The target was an ATP-cone domain-containing protein from Clostridium.

Target sequence: MNVIKKDGSIQNLNIEKIQTSIINASNDINFSLNSSDIKDISNEIITVLNKIRKDNTSTYELVGITIKSLIKLGFRDIAKSYFSHNLI

Starting binder, a nanobody numbered sequentially along its chain: QVQLVESGGGSVQAGGSLRLSCAASGRTDSIGSVAWFRQAPGKERENVAVIFFFIGIPYYAESVKGRFTISRDNAKNTVYLQMNSLKPEDTAVYYCAALTRPFIVTTEEDEFDYWGQGTQVTVSS

In silico complex, binder last:
Amino acid sequence: MNVIKKDGSIQNLNIEKIQTSIINASNDINFSLNSSDIKDISNEIITVLNKIRKDNTSTYELVGITIKSLIKLGFRDIAKSYFSHNLI
Amino acid sequence: QVQLVESGGGSVQAGGSLRLSCAASGRTDSIGSVAWFRQAPGKERENVAVIFFFIGIPYYAESVKGRFTISRDNAKNTVYLQMNSLKPEDTAVYYCAALTRPFIVTTEEDEFDYWGQGTQVTVSS
């Protein structure tokens, strides 16, 4: 699956970059995610991506799916932190 | 197709309040987010606030944080911008815009598919 960046460039989906961004957002609010939580969040993101059945996604869409996945799994404060760092 | 109609603009003294409304019609079930943008004379249009329906987290531009509140009335298909503690620099034409693609989180104006015609807000000193 490819990611269309804001500048129009194309990169392969890198789930580890998304995980790093989530971990950074959790650390900014002094919350420590365990490896099971990170796996559950990552699996939810991939599940949503597969349901939309796209060959390509965008950075804007990945940010939205990530925030929705965090909220669904009960990580609302992390979702707010992630939102503030990845929208601005 | 989605149609957007703004209302509630007008003139107010500095420190006052106004409430803008953005009424949506047409295929309103397809709307994923609604934004308010503004354009002052001689300036580029800028995002003021966004409400993302699928996550319920609003965004506010730094210049309006703590003074403006974006909200949604699902039953009326209407999004509001409550503007408190208004300043002369808030004087602009305010536009509502809708983005119909699901899961998109952005403040970039070129990502919004449908636009209202705008409503004038004037804040006198």
């Amino acid at each position: 699956m490819n990611v269309i960046k804001k500048d129009g460039s194309i990169q392969n989906l890198n789930i580890e970059k998304i995980q790093t961004s989530i971990i950074n957002a959790s650390n900014d609010i002094n919350f420590s995610l365990n490896s099971s939580d990170i796996k559950d969040i990552s699996n939810e993101i991939i599940t949503v991506l597969n349901k939309i059945r796209k060959d390509n996604t965008s950075t804007y869409e990945l940010v939205g799916i990530t925030i929705k996945s965090l909220i669904k799994l009960g990580f609302r404060d992390i979702a707010k932190s992630y939102f503030s760092h990845n929208l601005i | 197709q989605v149609q957007l109609v703004e209302s509630g603009g007008g003139s107010v003294q500095a420190g006052g309040s106004l409430r803008l409304s953005c009424a949506a019609s047409g295929r309103t079930d397809s709307i994923g987010s609604v934004a308010w943008f503004r354009q002052a004379p001689g300036k580029e249009r800028e995002n003021v606030a966004v409400i993302f329906f699928f996550i319920g987290i609003p965004y506010y531009a730094e210049s309006v944080k703590g003074r403006f509140t974006i909200s949604r009335d699902n039953a009326k298909n209407t999004v509001y911008l409550q503007m408190n503690s208004l300043k002369p620099e808030d004087t602009a034409v305010y536009y509502c815009a809708a983005l119909t693609r699901p899961f998109i989180v952005t403040t970039e104006e070129d990502e919004f598919d449908y636009w209202g015609q705008g409503t004038q807000v004037t804040v006198s000193s």

All structures and outcomes described here came from computational prediction, and no binding was measured.

The first trial, Ile104Phe in the binder's CDR3, ranked higher than the starting design. Both the old and the new side chain lay against Tyr60 and Glu61 on a target helix. Since the partners were unchanged, the gain probably came from a better fit, with a flat aromatic ring covering the tyrosine more fully than a branched aliphatic group. This design became the baseline, against which later trials were built and compared until another ranked higher.

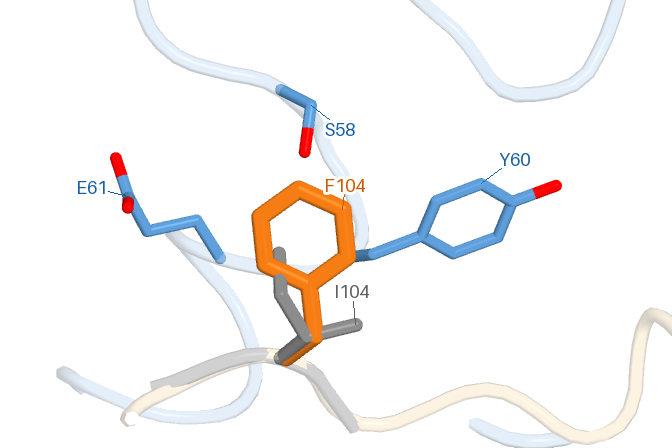
Ile104Phe near target Ser58, Tyr60 and Glu61, with the old side chain in gray, the new one in orange and target residues in blue. These views use one predicted model apiece and draw its polar contacts as dashes; only those that persist from model to model count as bonds in the text.

With Phe52Leu, in CDR2, predicted binding was far weaker. Leucine still touched the target's Phe83, as phenylalanine had, so the contacts alone did not explain the drop. The ring may have offered aromatic packing, or support for its own loop, that the smaller side chain could not. Phe52 was retained.

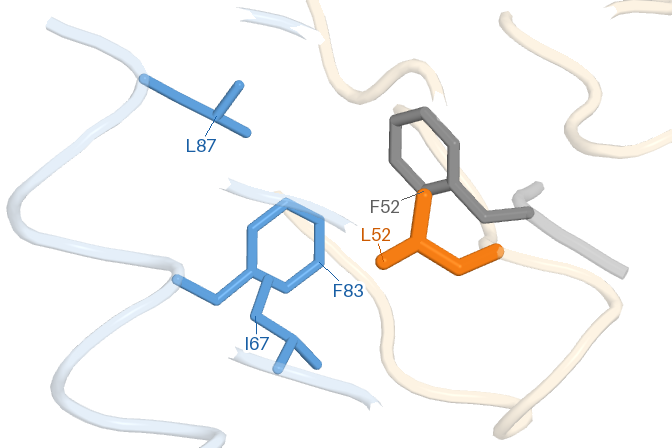
Phe52Leu with target Ile67, Phe83 and Leu87.

The next trial combined Phe52Glu with Ile57Met in CDR2 and ranked far lower. Glu52 remained against the target's Phe83, and Met57 kept the isoleucine's contacts with Lys80 and Phe83. Elsewhere, binder Phe54 left target Gly64, binder Phe103 gained packing and a backbone hydrogen bond there, and binder Ile55 formed a backbone hydrogen bond to target Arg76. A carboxylate beside a nonpolar ring was a plausible cost, although this trial could not separate the substitutions. Neither was kept.

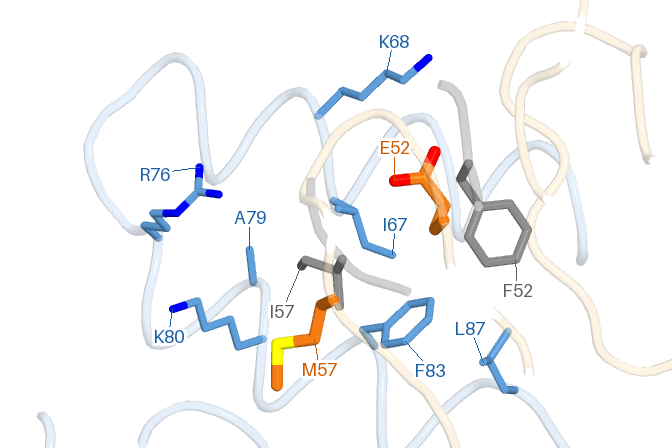
Phe52Glu and Ile57Met with target residues including Ile67, Lys80, Phe83 and Leu87.

Phe54Glu, also in CDR2, strengthened predicted binding. The phenylalanine had rested on the target's Gly64 and Lys68, whereas the glutamate formed a salt bridge and a backbone hydrogen bond with Lys68. Pairing with the lysine's charge appeared to be worth more than covering it with a ring, even though binder Ile55 lost contact with target Ile71. Glu54 joined Phe104 in the baseline.

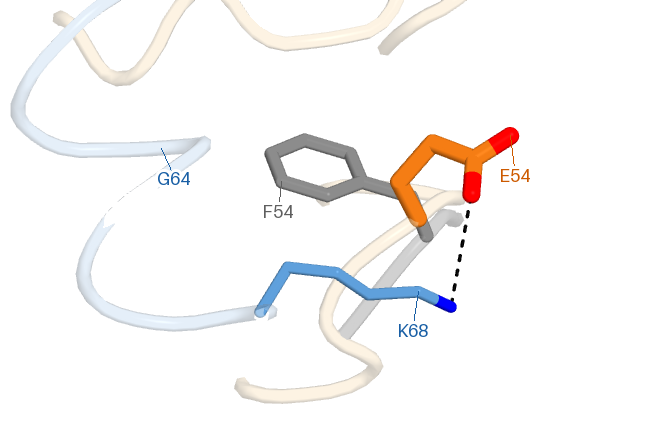
Phe54Glu with target Gly64 and Lys68.

Tried alone, Ile57Met left the ranking essentially unchanged. The longer, more flexible methionine preserved the packing on target Lys80 and Phe83 and also reached Ile67 and Ala79, but the wider contact brought no clear advantage, and it was not adopted. Its tolerance here suggested that Phe52Glu had been the damaging half of the earlier pair.

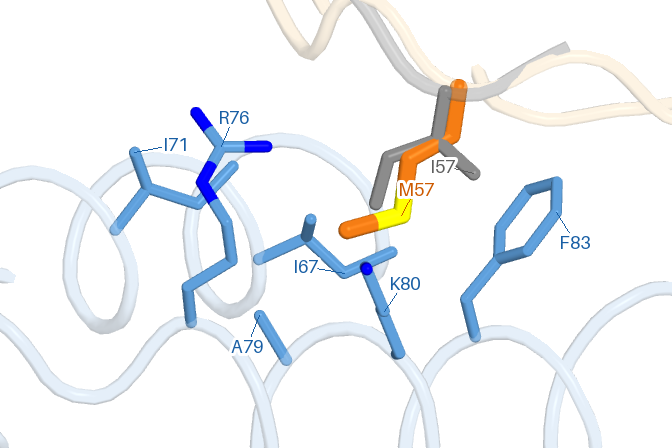
Ile57Met with target residues including Ile67, Ala79, Lys80 and Phe83.

Ile55Val ranked far below the baseline. This CDR2 isoleucine had packed against the target's Ile67, Lys68 and Phe83, while valine instead touched Ile71 and made a backbone hydrogen bond to Arg76. Neighbouring binder contacts shifted too: Phe52 exchanged target Leu87 for Gly64 and Ile67, and Glu54 packed on Lys68 but lost its backbone hydrogen bond. Removing one methylene group seemed to leave this largely hydrophobic site underfilled and to reseat the loop. Ile55 stayed.

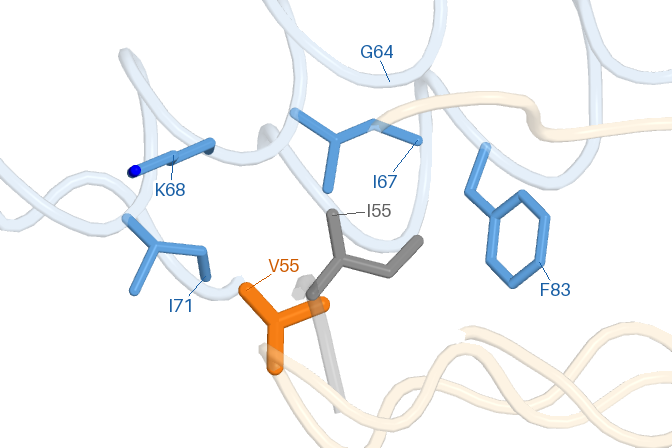
Ile55Val with target Gly64, Ile67, Lys68, Ile71 and Phe83.

Asp113Glu, in CDR3, made no appreciable difference to predicted binding. Neither residue touched the target consistently, and the substitution preserved the charge. Binder Phe52 lost its contact with target Leu87, apparently at little cost. The baseline remained as it was.

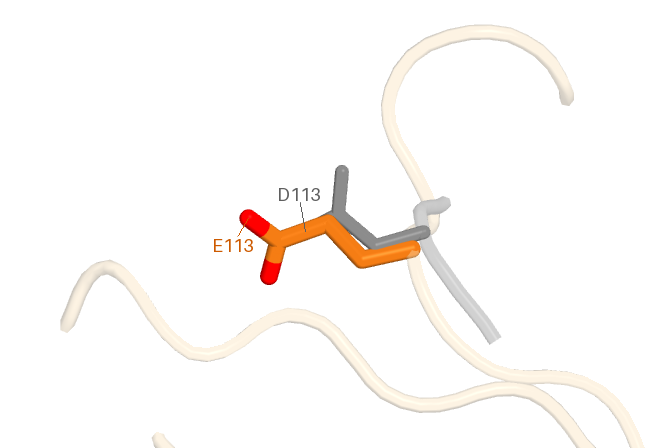
Asp113Glu, with no target residue close enough to be drawn.

When Ile55Val and Ile57Met were made together, predicted binding was much weaker. Val55 touched target Lys68 and Ile71 but lacked the isoleucine's contacts with Ile67 and Phe83, and Met57 spread over Ile71, Ala79, Lys80 and Phe83. Binder Glu54 again traded its backbone hydrogen bond to Lys68 for packing. The single substitutions pointed to valine as the cause, with methionine unable to compensate, and the pair was discarded.

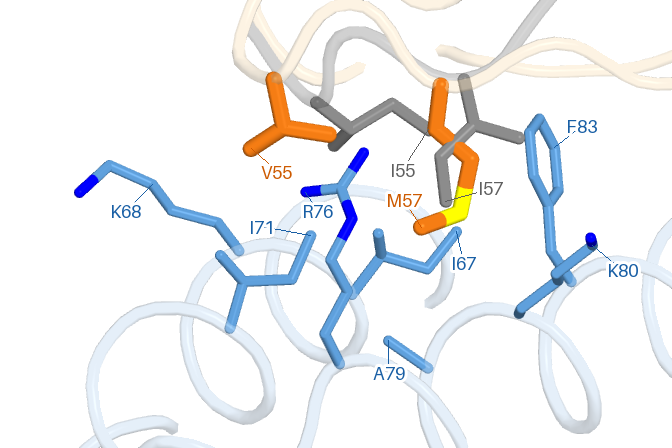
Ile55Val and Ile57Met with target residues including Ile67, Lys68, Ile71 and Phe83.

Pro58Thr, in CDR2, ranked about level with the baseline. Proline and threonine each only grazed the target's Phe83. Binder Phe52, Ile55 and Ile57 lost contact with target Leu87, Phe83 and Lys80, respectively, without an evident net penalty. The loop thus seemed not to need proline's rigidity, but the substitution was not adopted.

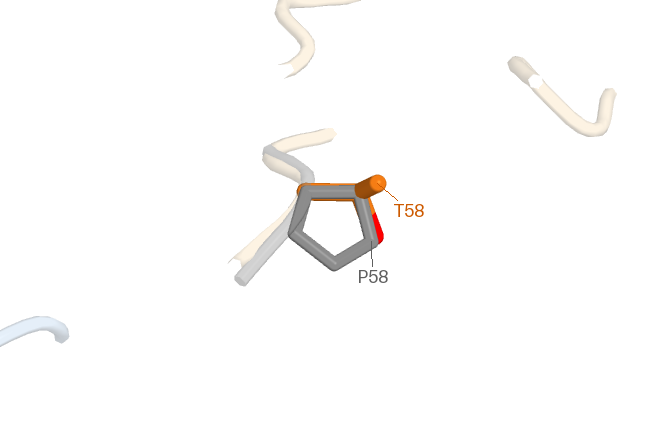
Pro58Thr, with no target residue close enough to be drawn.

The combination of Glu54Asp in CDR2 and Val105Pro in CDR3 ranked far lower. The model could not place this binder with confidence, so its contacts could not be interpreted. In the baseline, Glu54 had paired with target Lys68, while Val105 had formed a backbone-to-backbone hydrogen bond with Tyr60 and nestled among Val63, Gly64, Phe83 and Leu87. Proline lacks an amide hydrogen and restricts the backbone, and aspartate has a shorter reach than glutamate. Either could have contributed, and neither was retained.

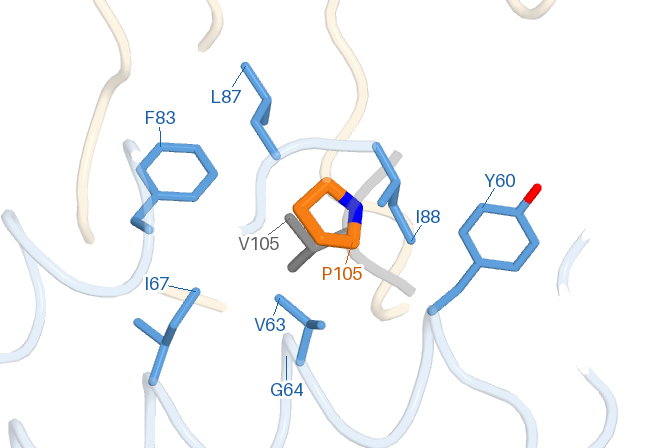
Val105Pro with target residues including Tyr60, Val63, Gly64, Phe83 and Leu87.

Pairing Ile55Val with the CDR3 substitution Phe103Ile weakened predicted binding. Val55 kept only target Ile67 among the isoleucine's partners, and binder Glu54 once more lost its backbone hydrogen bond to Lys68. Ile103 maintained the phenylalanine's packing on target Gly64, Ile65 and Lys68, but touched Glu61 in place of Val48. The decline was smaller than with Ile55Val alone, so it gave no evidence that Ile103 was itself harmful. The baseline was kept.

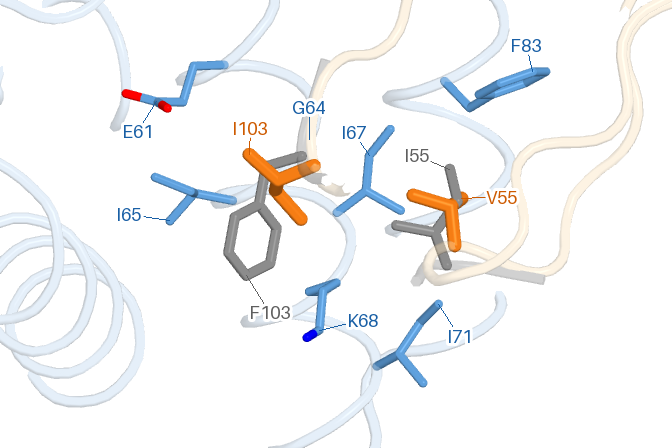
Ile55Val and Phe103Ile with target residues including Glu61, Gly64, Ile65, Ile67 and Lys68.

Predicted binding held steady with Phe104His. Histidine lay against the target's Tyr60 and Glu61, as phenylalanine had, and added a hydrogen bond to Ser58 on a target strand. The result was consistent with a preference for a flat ring at this site, whether polar or not. The hydrogen bond gave no net gain, and Phe104 remained.

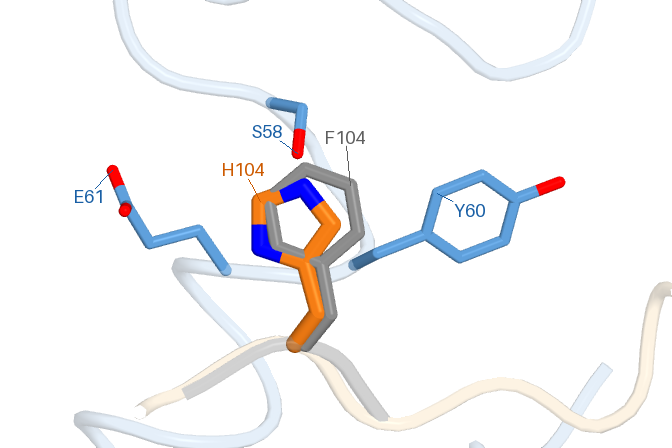
Phe104His with target Ser58, Tyr60 and Glu61.

Pro58Trp ranked lower than the baseline. Despite its size, tryptophan made only the same glancing contact with target Phe83 as proline. Around it, binder Glu54 lost the salt bridge to Lys68, Phe52 left Leu87, and Ile55 moved from Phe83 to Gly64. New contacts from binder Gly56 to target Arg76 and from Ile57 to Ile67 did not make up the difference. The bulky ring probably acted indirectly by displacing the loop, and it was rejected.

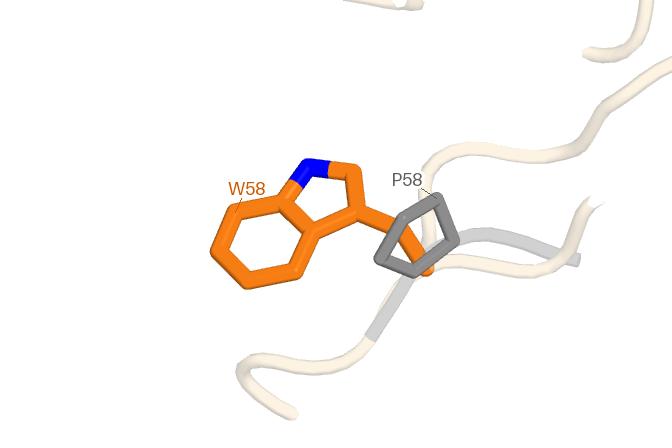
Pro58Trp, with no target residue close enough to be drawn.

Thr106Phe, in CDR3, made predicted binding far weaker. Both residues packed on the target's Tyr60, so the ring found no new partner. Adjacent Val105 lost contact with target Gly64, and CDR2 shifted, with Ile55 leaving Phe83 and Ile57 reaching Ile71 and Ala79. An aromatic group had suited position 104 beside the same tyrosine, but here it may have been too large to let the binder settle. Thr106 was retained.

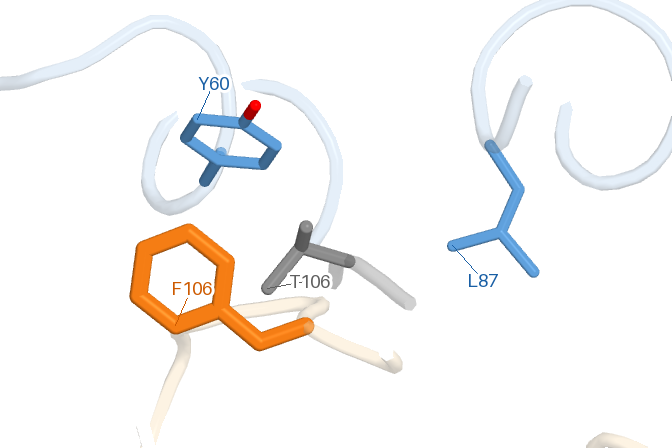
Thr106Phe with target Tyr60 and Leu87.

Gly56Asn had no clear effect on the ranking. This CDR2 position made no persistent target contact with either residue, and asparagine can adopt many of the turn conformations that glycine allows. As in several other neutral trials, binder Phe52 lost contact with target Leu87. The substitution was not carried forward.

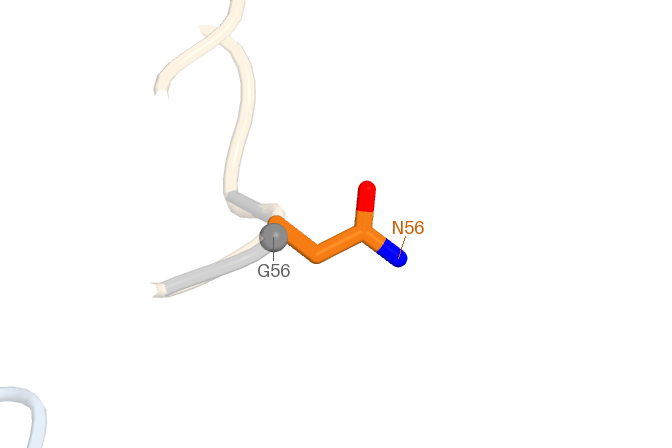
Gly56Asn, with no target residue close enough to be drawn.

Ile57Met and Pro58Thr together ranked higher than the baseline, although each had been neutral alone. Met57 again added target Ile67 and Ala79 to its contacts with Lys80 and Phe83, while Thr58 only brushed Phe83. Binder Glu54 gained packing on Lys68 and kept both its salt bridge and its hydrogen bond. Replacing proline may have freed the backbone to seat methionine more favorably, though the contacts did not establish this. The pair entered the baseline.

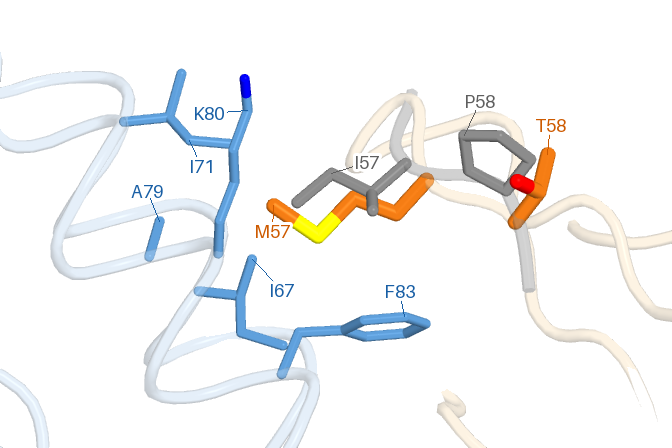
Ile57Met and Pro58Thr with target Ile67, Ile71, Ala79, Lys80 and Phe83.

Predicted binding was weaker with Glu54Asp and Phe104Ser. Asp54 kept the backbone hydrogen bond to target Lys68 but lost the salt bridge and packing, while Ser104 scarcely reached Tyr60 and Glu61. Both shorter side chains gave up interactions associated with earlier gains, and their separate shares could not be determined. Neither was kept.

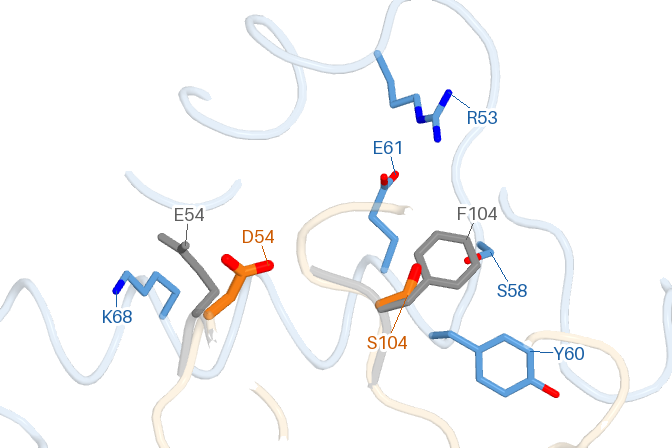
Glu54Asp and Phe104Ser with target Arg53, Ser58, Tyr60, Glu61 and Lys68.

The best design overall therefore carried Phe54Glu, Ile57Met, Pro58Thr and Ile104Phe. It ranked far higher than the starting nanobody, and its interface was predicted with confidence.

Final sequence: QVQLVESGGGSVQAGGSLRLSCAASGRTDSIGSVAWFRQAPGKERENVAVIFFEIGMTYYAESVKGRFTISRDNAKNTVYLQMNSLKPEDTAVYYCAALTRPFFVTTEEDEFDYWGQGTQVTVSS

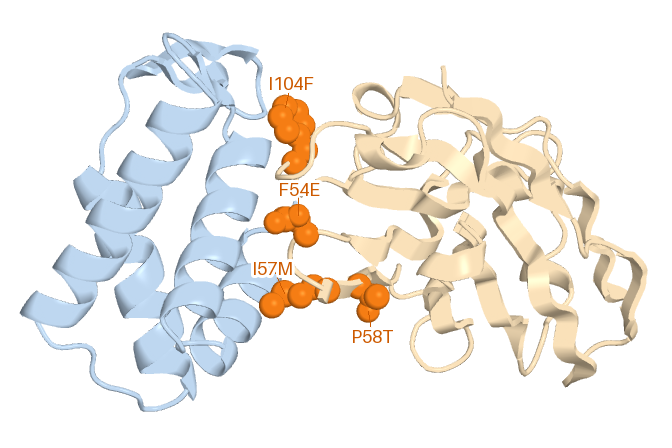
The whole final complex, with the target in pale blue, the binder in pale orange and side chains that differ from the start as orange spheres.

Taken together, the predictions favored a binder that covered the target's hydrophobic helical surface and paired with the charge of Lys68. In CDR2, this meant phenylalanine at 52 against target Phe83, glutamate at 54 within reach of Lys68, and isoleucine at 55 against Ile67, Lys68 and Phe83. Methionine at 57, extending to Ile67 and Ala79, helped when accompanied by threonine at 58.

In CDR3, the predictions favored an aromatic ring at 104 over target Tyr60 and Glu61, and the small threonine at 106. Binder Phe103 supplied packing from target Val48 and Ile52 to Lys68, and Val105 combined hydrophobic contact with a backbone hydrogen bond to Tyr60, although neither was varied alone. Binder Arg101 lay near the like-charged target Arg53, a possible liability that went untested. Modest substitutions at the noncontacting positions 56 and 113 offered no gain.

The predictions argued against losing the ring at binder position 52, shortening 55, or placing bulky aromatics at 58 or 106. Aspartate at 54, serine at 104 and proline at 105 also appeared best avoided, with less certainty because each had been tried only alongside another substitution.